Biochemist: Which surface of bacterial ribosome-binding factor A does this 92-residue minibinder cover?

The target sequence is MSSKSADKHPYPRSARVNEILREVISDVIVRLEDLDDRLGLLTVTGVETTPDLRHATVFFDSLTPEAKAGLEDRRVQIQGQVNAQTKMKRTPKLDFRIDPAVRSGESVEEIIRRLHAEDEQN

The starting binder is QSLMFKLGEQVIELVKEYRDKPEFLIAAQRFLRPYQGLVWTYRKIKELEKKFKGQPEALKANPDYQRYMRRIERYDKRLTELFQDVLEVVNQ

Folding the sequences together gives this model.
């Protein structure tokens, strides 16, 4: 809070886009979970866009082969709904992956930090 | 208050005592990852409750609200099972 007035580090443009996309993509996926049992229950843990905004990787806490197949089959639908909700000039091409922190043994403290950061934004 | 938030706080508190136990860290990670999704989902529900303040029938009929409530039920089931795994490690 106090660091925002004098020596600001505004989020890079891609970081703001990442947060918007995470929110919008999570909402789209919740609707698809009702339509495609292959998806199960998916938690989006992050989104990373390329600086030119042409590509975005969507990270999940878990991603079974069935869920990945369901997301892949619906990629164009998901991208269209993201475009409709964000009004971006270019909707990035989406890639769906398990969060690499899950595979590398992400520390419990890092997860807790994320939970606390989301709490403060409320 | 949701029971799952109470369980989440208990897992977070247990980290203070059990952070040097690899088996505990694995069980806690398995719980806390999907717990993030529960927190997100309740935030969406809270936003709808604010939007429909004083309009309980409109809220109950809202398709997104119904969808989020079903999602909470699914998280409750998964997180209850994962919490039992945490307890088993702690109680060894």
């Amino acid at each position: 809070m106090s660091s925002k007035s004098a020596d600001k580090h505004p989020y890079p443009r891609s970081a703001r886009v990442n947060e918007i996309l995470r929110e919008v993509i999570s909402d789209v996926i919740v609707r698809l979970e009702d339509l495609d049992d292959r998806l199960g229950l998916l938690t989006v843990t992050g989104v990373e866009t390329t600086p030119d905004l042409r590509h975005a990787t969507v990270f999940f806490d878990s991603l079974t082969p069935e869920a990945k197949a369901g997301l892949e089959d619906r990629r164009v639908q998901i991208q269209g709904q993201v475009n409709a909700q964000t009004k971006m000039k270019r909707t990035p091409k989406l890639d769906f992956r398990i969060d690499p922190a899950v595979r590398s043994g992400e520390s419990v403290e890092e997860i807790i930090r994320r939970l606390h950061a989301e709490d403060e934004q409320n | 208050q949701s029971l799952m938030f109470k369980l989440g706080e208990q897992v977070i508190e247990l980290v203070k005592e059990y952070r040097d136990k690899p088996e505990f860290l694995i069980a806690a990670q398995r719980f806390l990852r999907p717990y993030q999704g529960l927190v997100w989902t309740y935030r969406k529900i809270k936003e709808l409750e604010k939007k429909f303040k004083g309009q309980p029938e409109a809220l109950k009929a809202n398709p997104d609200y119904q969808r989020y409530m079903r999602r909470i039920e699914r998280y409750d089931k998964r997180l209850t099972e994962l919490f039992q795994d945490v307890l088993e490690v702690v109680n060894q």

Structural biologist: It covers two helical stretches and the loops nearby. One stretch presents acidic E23, D27, E33 and D34 around V30, with L41 on a neighboring loop. The other offers hydrophobic V108, I111, I112 and L115. Binder helix 2 spans both, helix 1 joins it on the hydrophobic side, and helix 4 lies along the acidic side and the loop. Every structure and binding outcome here comes from computation, not experiment.

Biochemist: Take each candidate against the baseline, the best design so far. What does the binder mutation Y68R do in helix 4?

Structural biologist: The predicted effect is neutral. A hydrogen bond to target D27 becomes a salt bridge, and contact with V30 remains. Binder K44 and R74 gain salt bridges too, but binder W40 leaves target E23 and S26 and bonds to E118. The gains and losses may cancel, and Y68 stays.

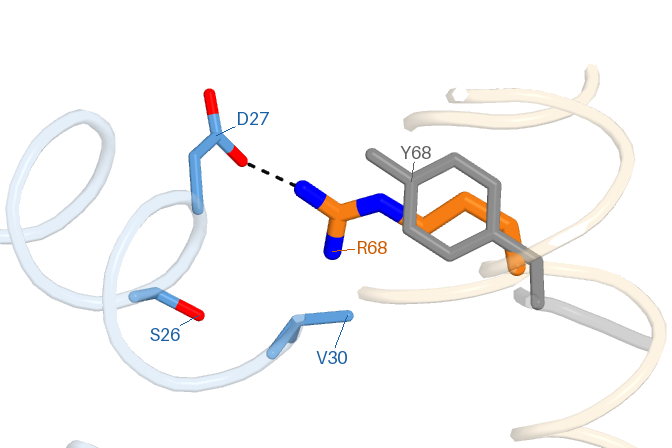
Y68R near target S26, D27 and V30, with the old side chain gray, the new one orange and target residues blue. The close-ups each come from a single predicted structure, whose polar contacts are dashed; the text goes by what most predictions agree on, which may be fewer bonds.

Biochemist: And Y75A, further along that helix?

Structural biologist: It matches the baseline in silico. Alanine still meets target L41 but loses the hydrogen bond to T43, while binder R74 and R78 slip off L41. That bond seems dispensable, though with no gain the tyrosine is kept.

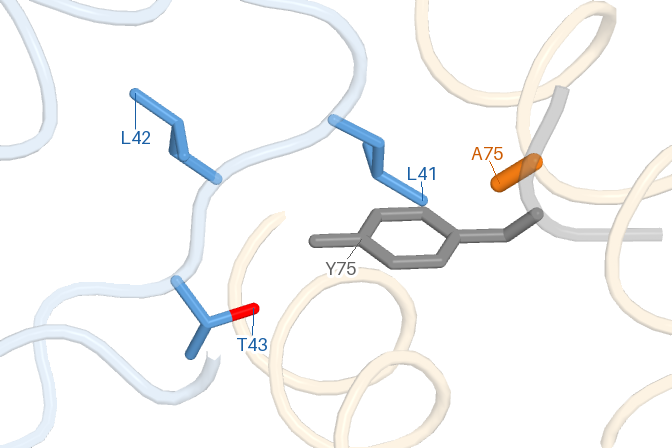
Y75A beside target L41, L42 and T43.

Biochemist: How does K44L fare in helix 2?

Structural biologist: It is expected to reduce affinity. Lysine forms a salt bridge with target E23, whereas leucine only grazes D27. Binder W40 also loses its hydrogen bond to E23 and its contact with V30. An uncharged side chain probably suits this acidic patch poorly.

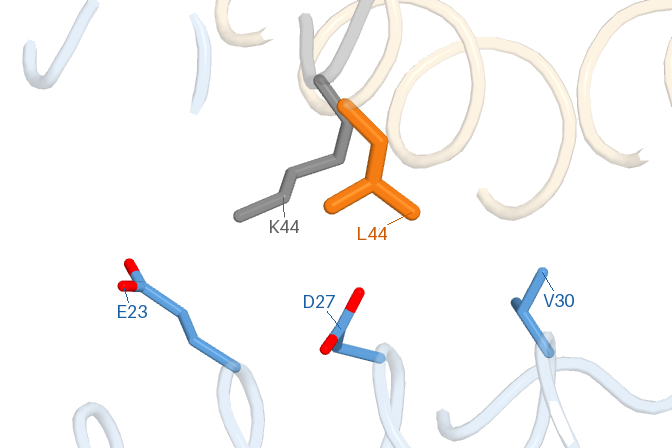
K44L with target E23, D27 and V30.

Biochemist: What about an aromatic there, K44F?

Structural biologist: That underperforms badly in silico. The complex has no reliable predicted arrangement, so I can't describe new contacts. Like leucine, phenylalanine lacks the charge to pair with target E23, and its rigid bulk may add to the trouble.

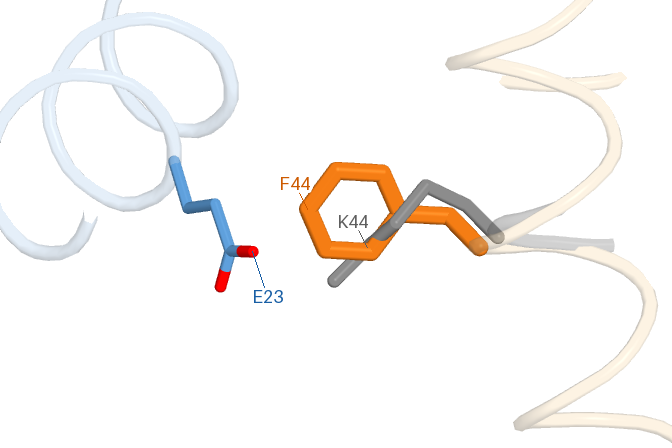
K44F and target E23.

Biochemist: What happens with G37N, also in helix 2?

Structural biologist: The predicted effect is negative. Glycine hardly reaches target T43, while asparagine rests against it and forms a hydrogen bond. However, binder R74 loses its bond to the target's G40 backbone. A side chain here may nudge the binder out of place, costing more than the new bond returns.

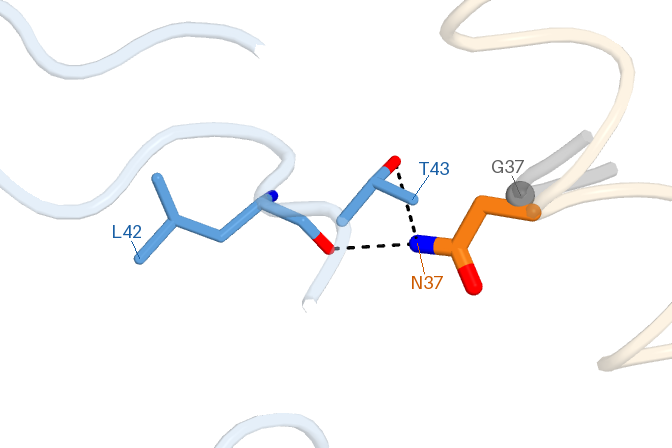
G37N next to target L42 and T43.

Biochemist: And the charge reversal R78D in helix 4?

Structural biologist: This candidate underperforms in silico. Arginine lies against target L41, which the short aspartate scarcely reaches. Binder W40 loses its packing with target E23, although K44 gains a salt bridge to D27. Lost reach could be responsible, as could adding negative charge near an acidic surface.

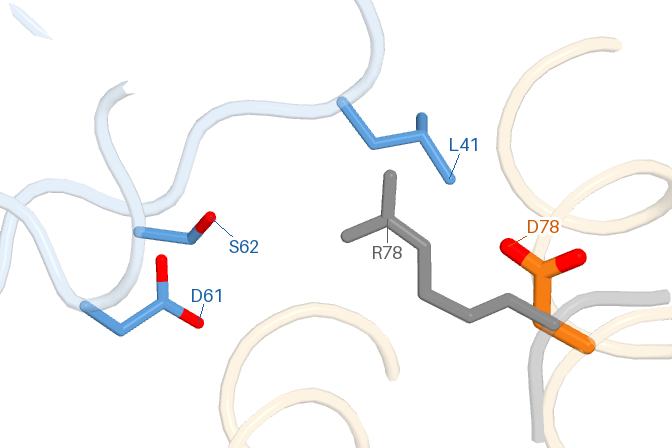
R78D with target L41, D61 and S62.

Biochemist: Back at binder position 37, what does G37Y give?

Structural biologist: It is expected to reduce affinity sharply. Glycine sits just at the edge of target T43, and with tyrosine the binder's placement becomes too uncertain to read. Together with asparagine, this suggests there is little room for a side chain.

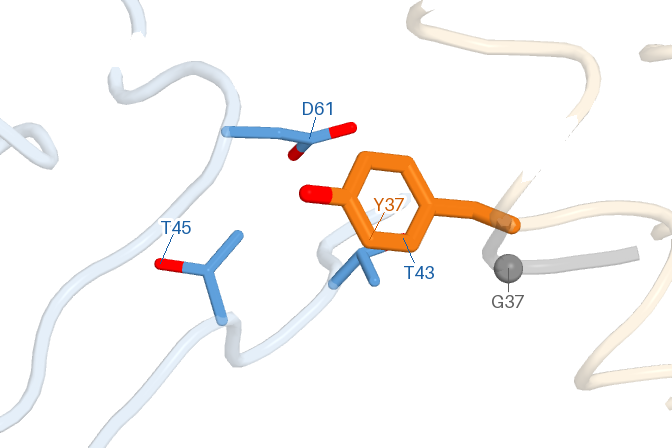
G37Y with target T43, T45 and D61.

Biochemist: What about Q29A, earlier in helix 2?

Structural biologist: It outperforms the baseline in silico. Glutamine hydrogen-bonds to the target's E106 backbone and leans on V108, while alanine only brushes S107, V108 and I111. The contacts alone don't explain the gain. Alanine favors helices and may spare the cost of confining a flexible polar group. Q29A joins the baseline.

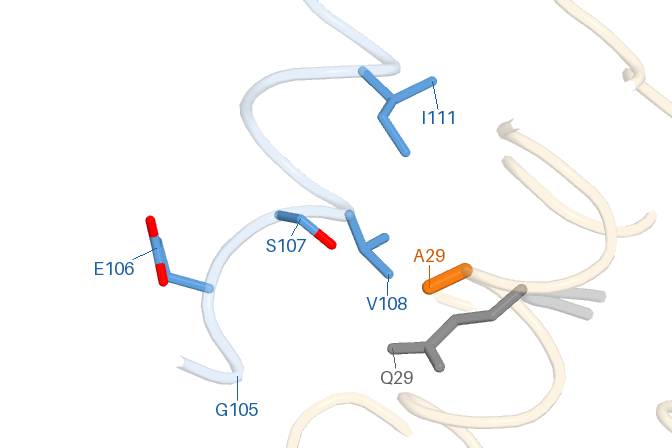
Q29A facing target G105, E106, S107, V108 and I111.

Biochemist: How does Q36L compare with that new baseline?

Structural biologist: Expected affinity is essentially unchanged. Both side chains lie against target I111 and L115. Leucine adds contact with R114, and binder P34 meets target D61. Glutamine's carbon chain may already supply enough nonpolar surface, so it stays.

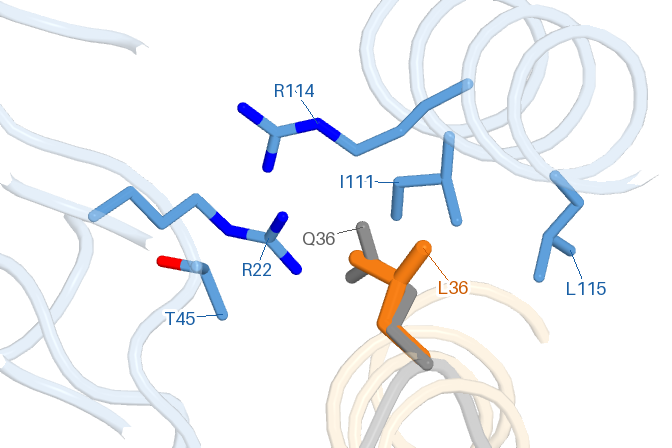
Q36L among target R22, T45, I111, R114 and L115.

Biochemist: And R70N in helix 4?

Structural biologist: The prediction shows no real effect. The salt bridge to target D34 goes, and asparagine finds no lasting partner, while binder R33 and P34 pick up target D99 and D61. Binder R67 also pairs with D34, which may make R70 redundant. The mutation isn't carried forward.

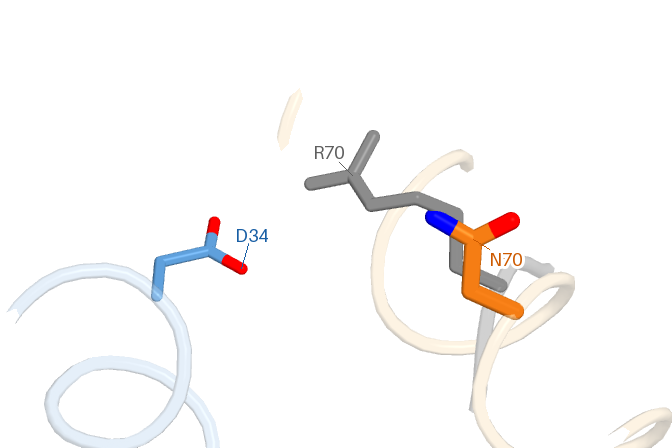
R70N and target D34.

Biochemist: What does its neighbor's mutation, R71K, do?

Structural biologist: This one is expected to enhance affinity. Lysine keeps everything arginine does: packing with target V30 and L41, a salt bridge to E33 and a hydrogen bond to the L42 backbone. Binder R33 also gains contact with target A101. Such similar contacts leave the cause unclear, though the smaller charged tip may fit more easily. The baseline now carries Q29A/R71K.

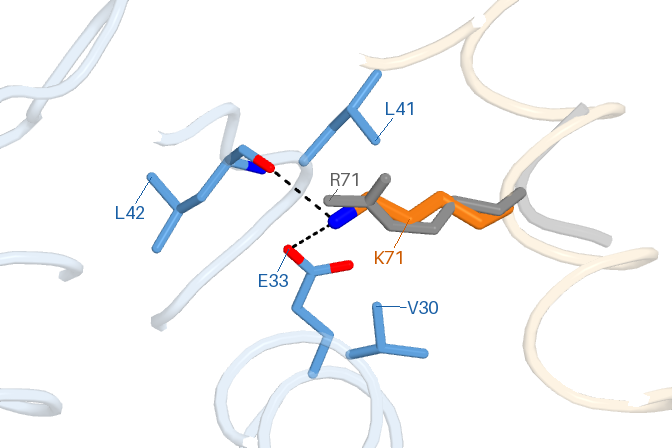
R71K among target V30, E33, L41 and L42.

Biochemist: How does G37Q do on that background?

Structural biologist: Its predicted effect is negative. Glutamine makes fuller contact with target T43 than glycine does, and binder Q36 reaches target R114. But binder K44 loses its salt bridge to E23, W40 leaves V30, and R33 leaves A101. Every replacement tried here disturbs the interface, consistent with glycine allowing a close approach.

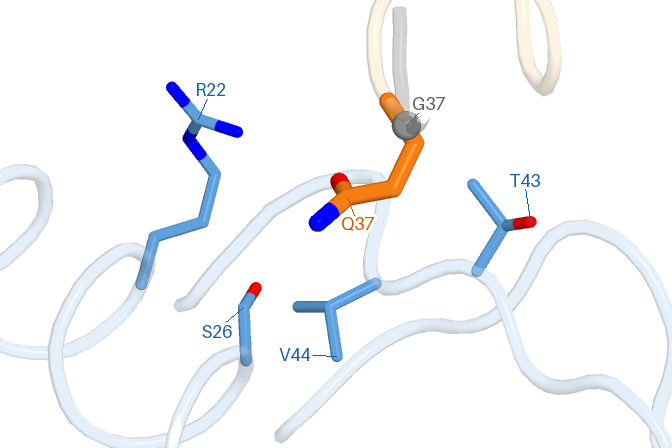
G37Q near target R22, S26, T43 and V44.

Biochemist: What comes of R74Y in helix 4?

Structural biologist: It underperforms by a wide margin in silico. Arginine touches target G40 and L41 and hydrogen-bonds to the G40 backbone, but tyrosine keeps only L41. Binder K71 and Y75 come off L41, and W40 off V30. The stiff, uncharged ring seems to unsettle its neighbors' fit against the loop.

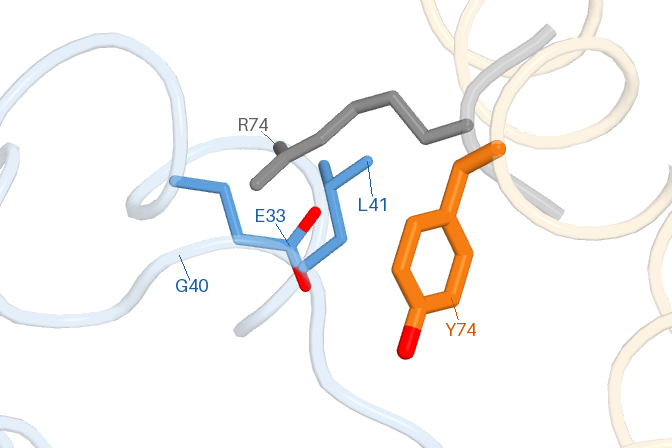
R74Y beside target E33, G40 and L41.

Biochemist: And D64L, near the start of that helix?

Structural biologist: The predicted effect is strongly negative. In this baseline, aspartate only skims target R31. Leucine settles against target D27 instead, and binder W40 loses both its contact with D27 and its hydrogen bond to E23. Binder E47 also comes close to E23, a like charge. A hydrophobic group against a carboxylate may shift the whole contact area unfavorably.

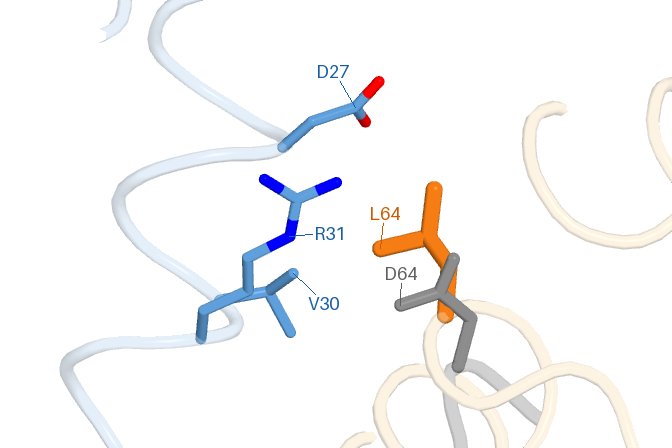
D64L with target D27, V30 and R31.

Biochemist: What about R67T, one turn along?

Structural biologist: It performs on a par with the baseline in silico. Arginine lies across target V30, R31 and D34, forming a salt bridge with D34. Threonine keeps V30 and hydrogen-bonds to D34, which seems to be enough. Binder R74 gains a salt bridge to E33, perhaps offsetting W40's loss of V30. R67 is retained.

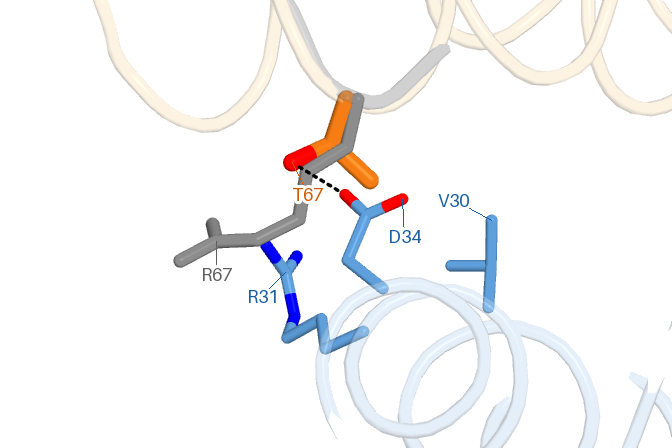
R67T facing target V30, R31 and D34.

Biochemist: How does W40N fare in helix 2?

Structural biologist: Affinity is expected to fall steeply. Tryptophan spreads over target E23, S26, D27 and V30 and hydrogen-bonds to E23. Asparagine makes only glancing contact with R22 and E118, and binder R67 loses V30. New salt bridges from binder K44 and R74 apparently can't replace the ring's broad coverage.

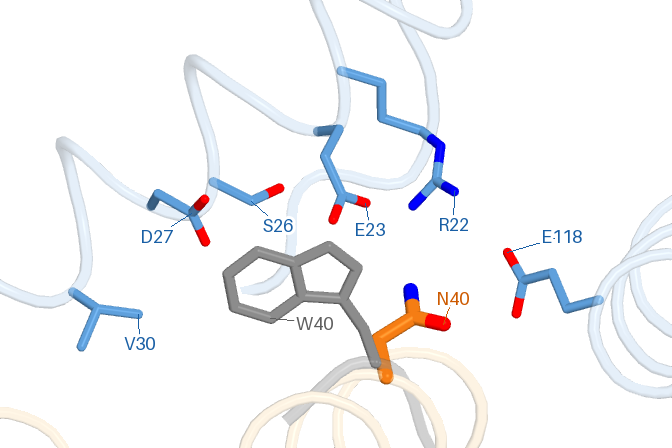
W40N with target R22, E23, S26, D27, V30 and E118.

Biochemist: And K44L again, now with Q29A/R71K present?

Structural biologist: Here it underperforms severely in silico. The salt bridge to target E23 disappears, and leucine holds no consistent contact. Binder W40 again loses its hydrogen bond to E23, this time along with its contact with D27. Lysine may both pair with the acid and help keep the tryptophan seated.

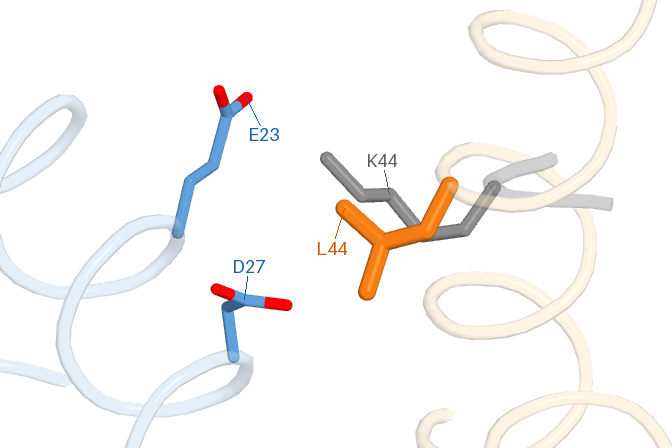
K44L near target E23 and D27.

Biochemist: What does R33A do in helix 2?

Structural biologist: The predicted effect is positive. Arginine touches target T45, D61, A101 and V102 and hydrogen-bonds to the A101 backbone. Alanine keeps just D61 and V102, but binder A29 now nestles against target V102 and G105. Binder R74 also trades target G40 for a salt bridge to E33. Removing bulk plausibly lets helix 2 sit closer, and R33A enters the baseline.

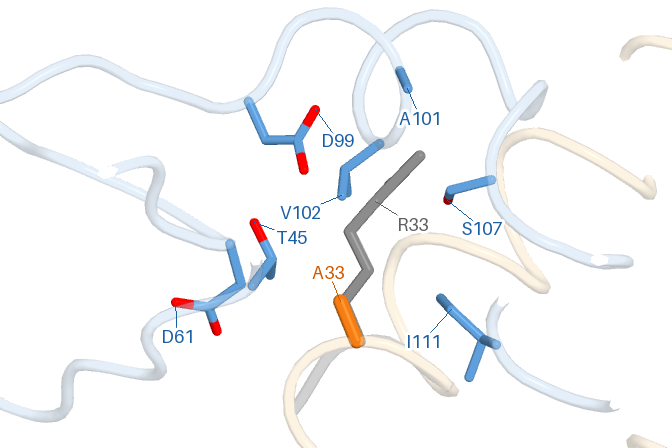
R33A among target T45, D61, D99, A101, V102, S107 and I111.

Biochemist: Which design is best overall?

Structural biologist: Q29A/R33A/R71K, which far outperforms the start in silico and has a confidently predicted interface.

Its sequence is QSLMFKLGEQVIELVKEYRDKPEFLIAAARFLAPYQGLVWTYRKIKELEKKFKGQPEALKANPDYQRYMRKIERYDKRLTELFQDVLEVVNQ

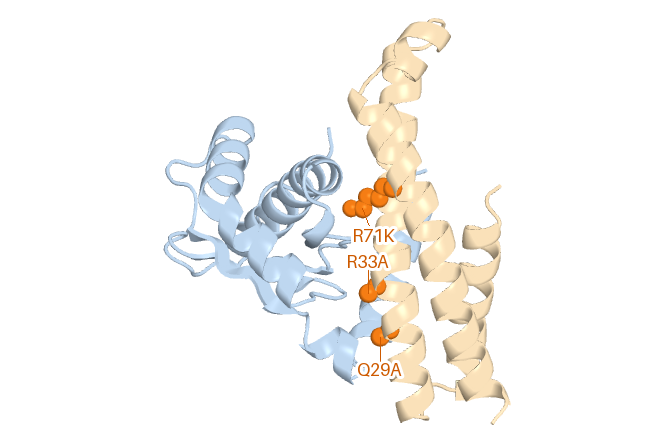
The final complex, with the target pale blue, the binder pale orange and the side chains changed by Q29A/R33A/R71K as orange spheres.

Biochemist: So what does this target want from a binder?

Structural biologist: On the acidic helix, the predictions favor a broad aromatic at binder position 40, covering target E23 through V30, and a positive charge at 44 for E23. Toward the loop they favor lysine over arginine at 71, and long basic side chains at 74 and 78 beside target L41. Along helix 2 they favor small residues: alanine at 29 and 33, and glycine at 37.

Binder I12, V15, L25, L32, Y35 and V39 cover the target's hydrophobic helix, with R19 pairing with target E109 and R43 with E23, but none of these is varied, so their importance is inferred from contacts alone. Binder positions 36, 67, 68, 70 and 75 each tolerate the replacement tried.

The predictions argue against hydrophobic residues at 44 or 64, shrinking 40, enlarging 37, tyrosine at 74 and aspartate at 78. An extra hydrogen bond or salt bridge is no guarantee of better predicted affinity, and a smaller side chain that lets its neighbors fit can be worth more.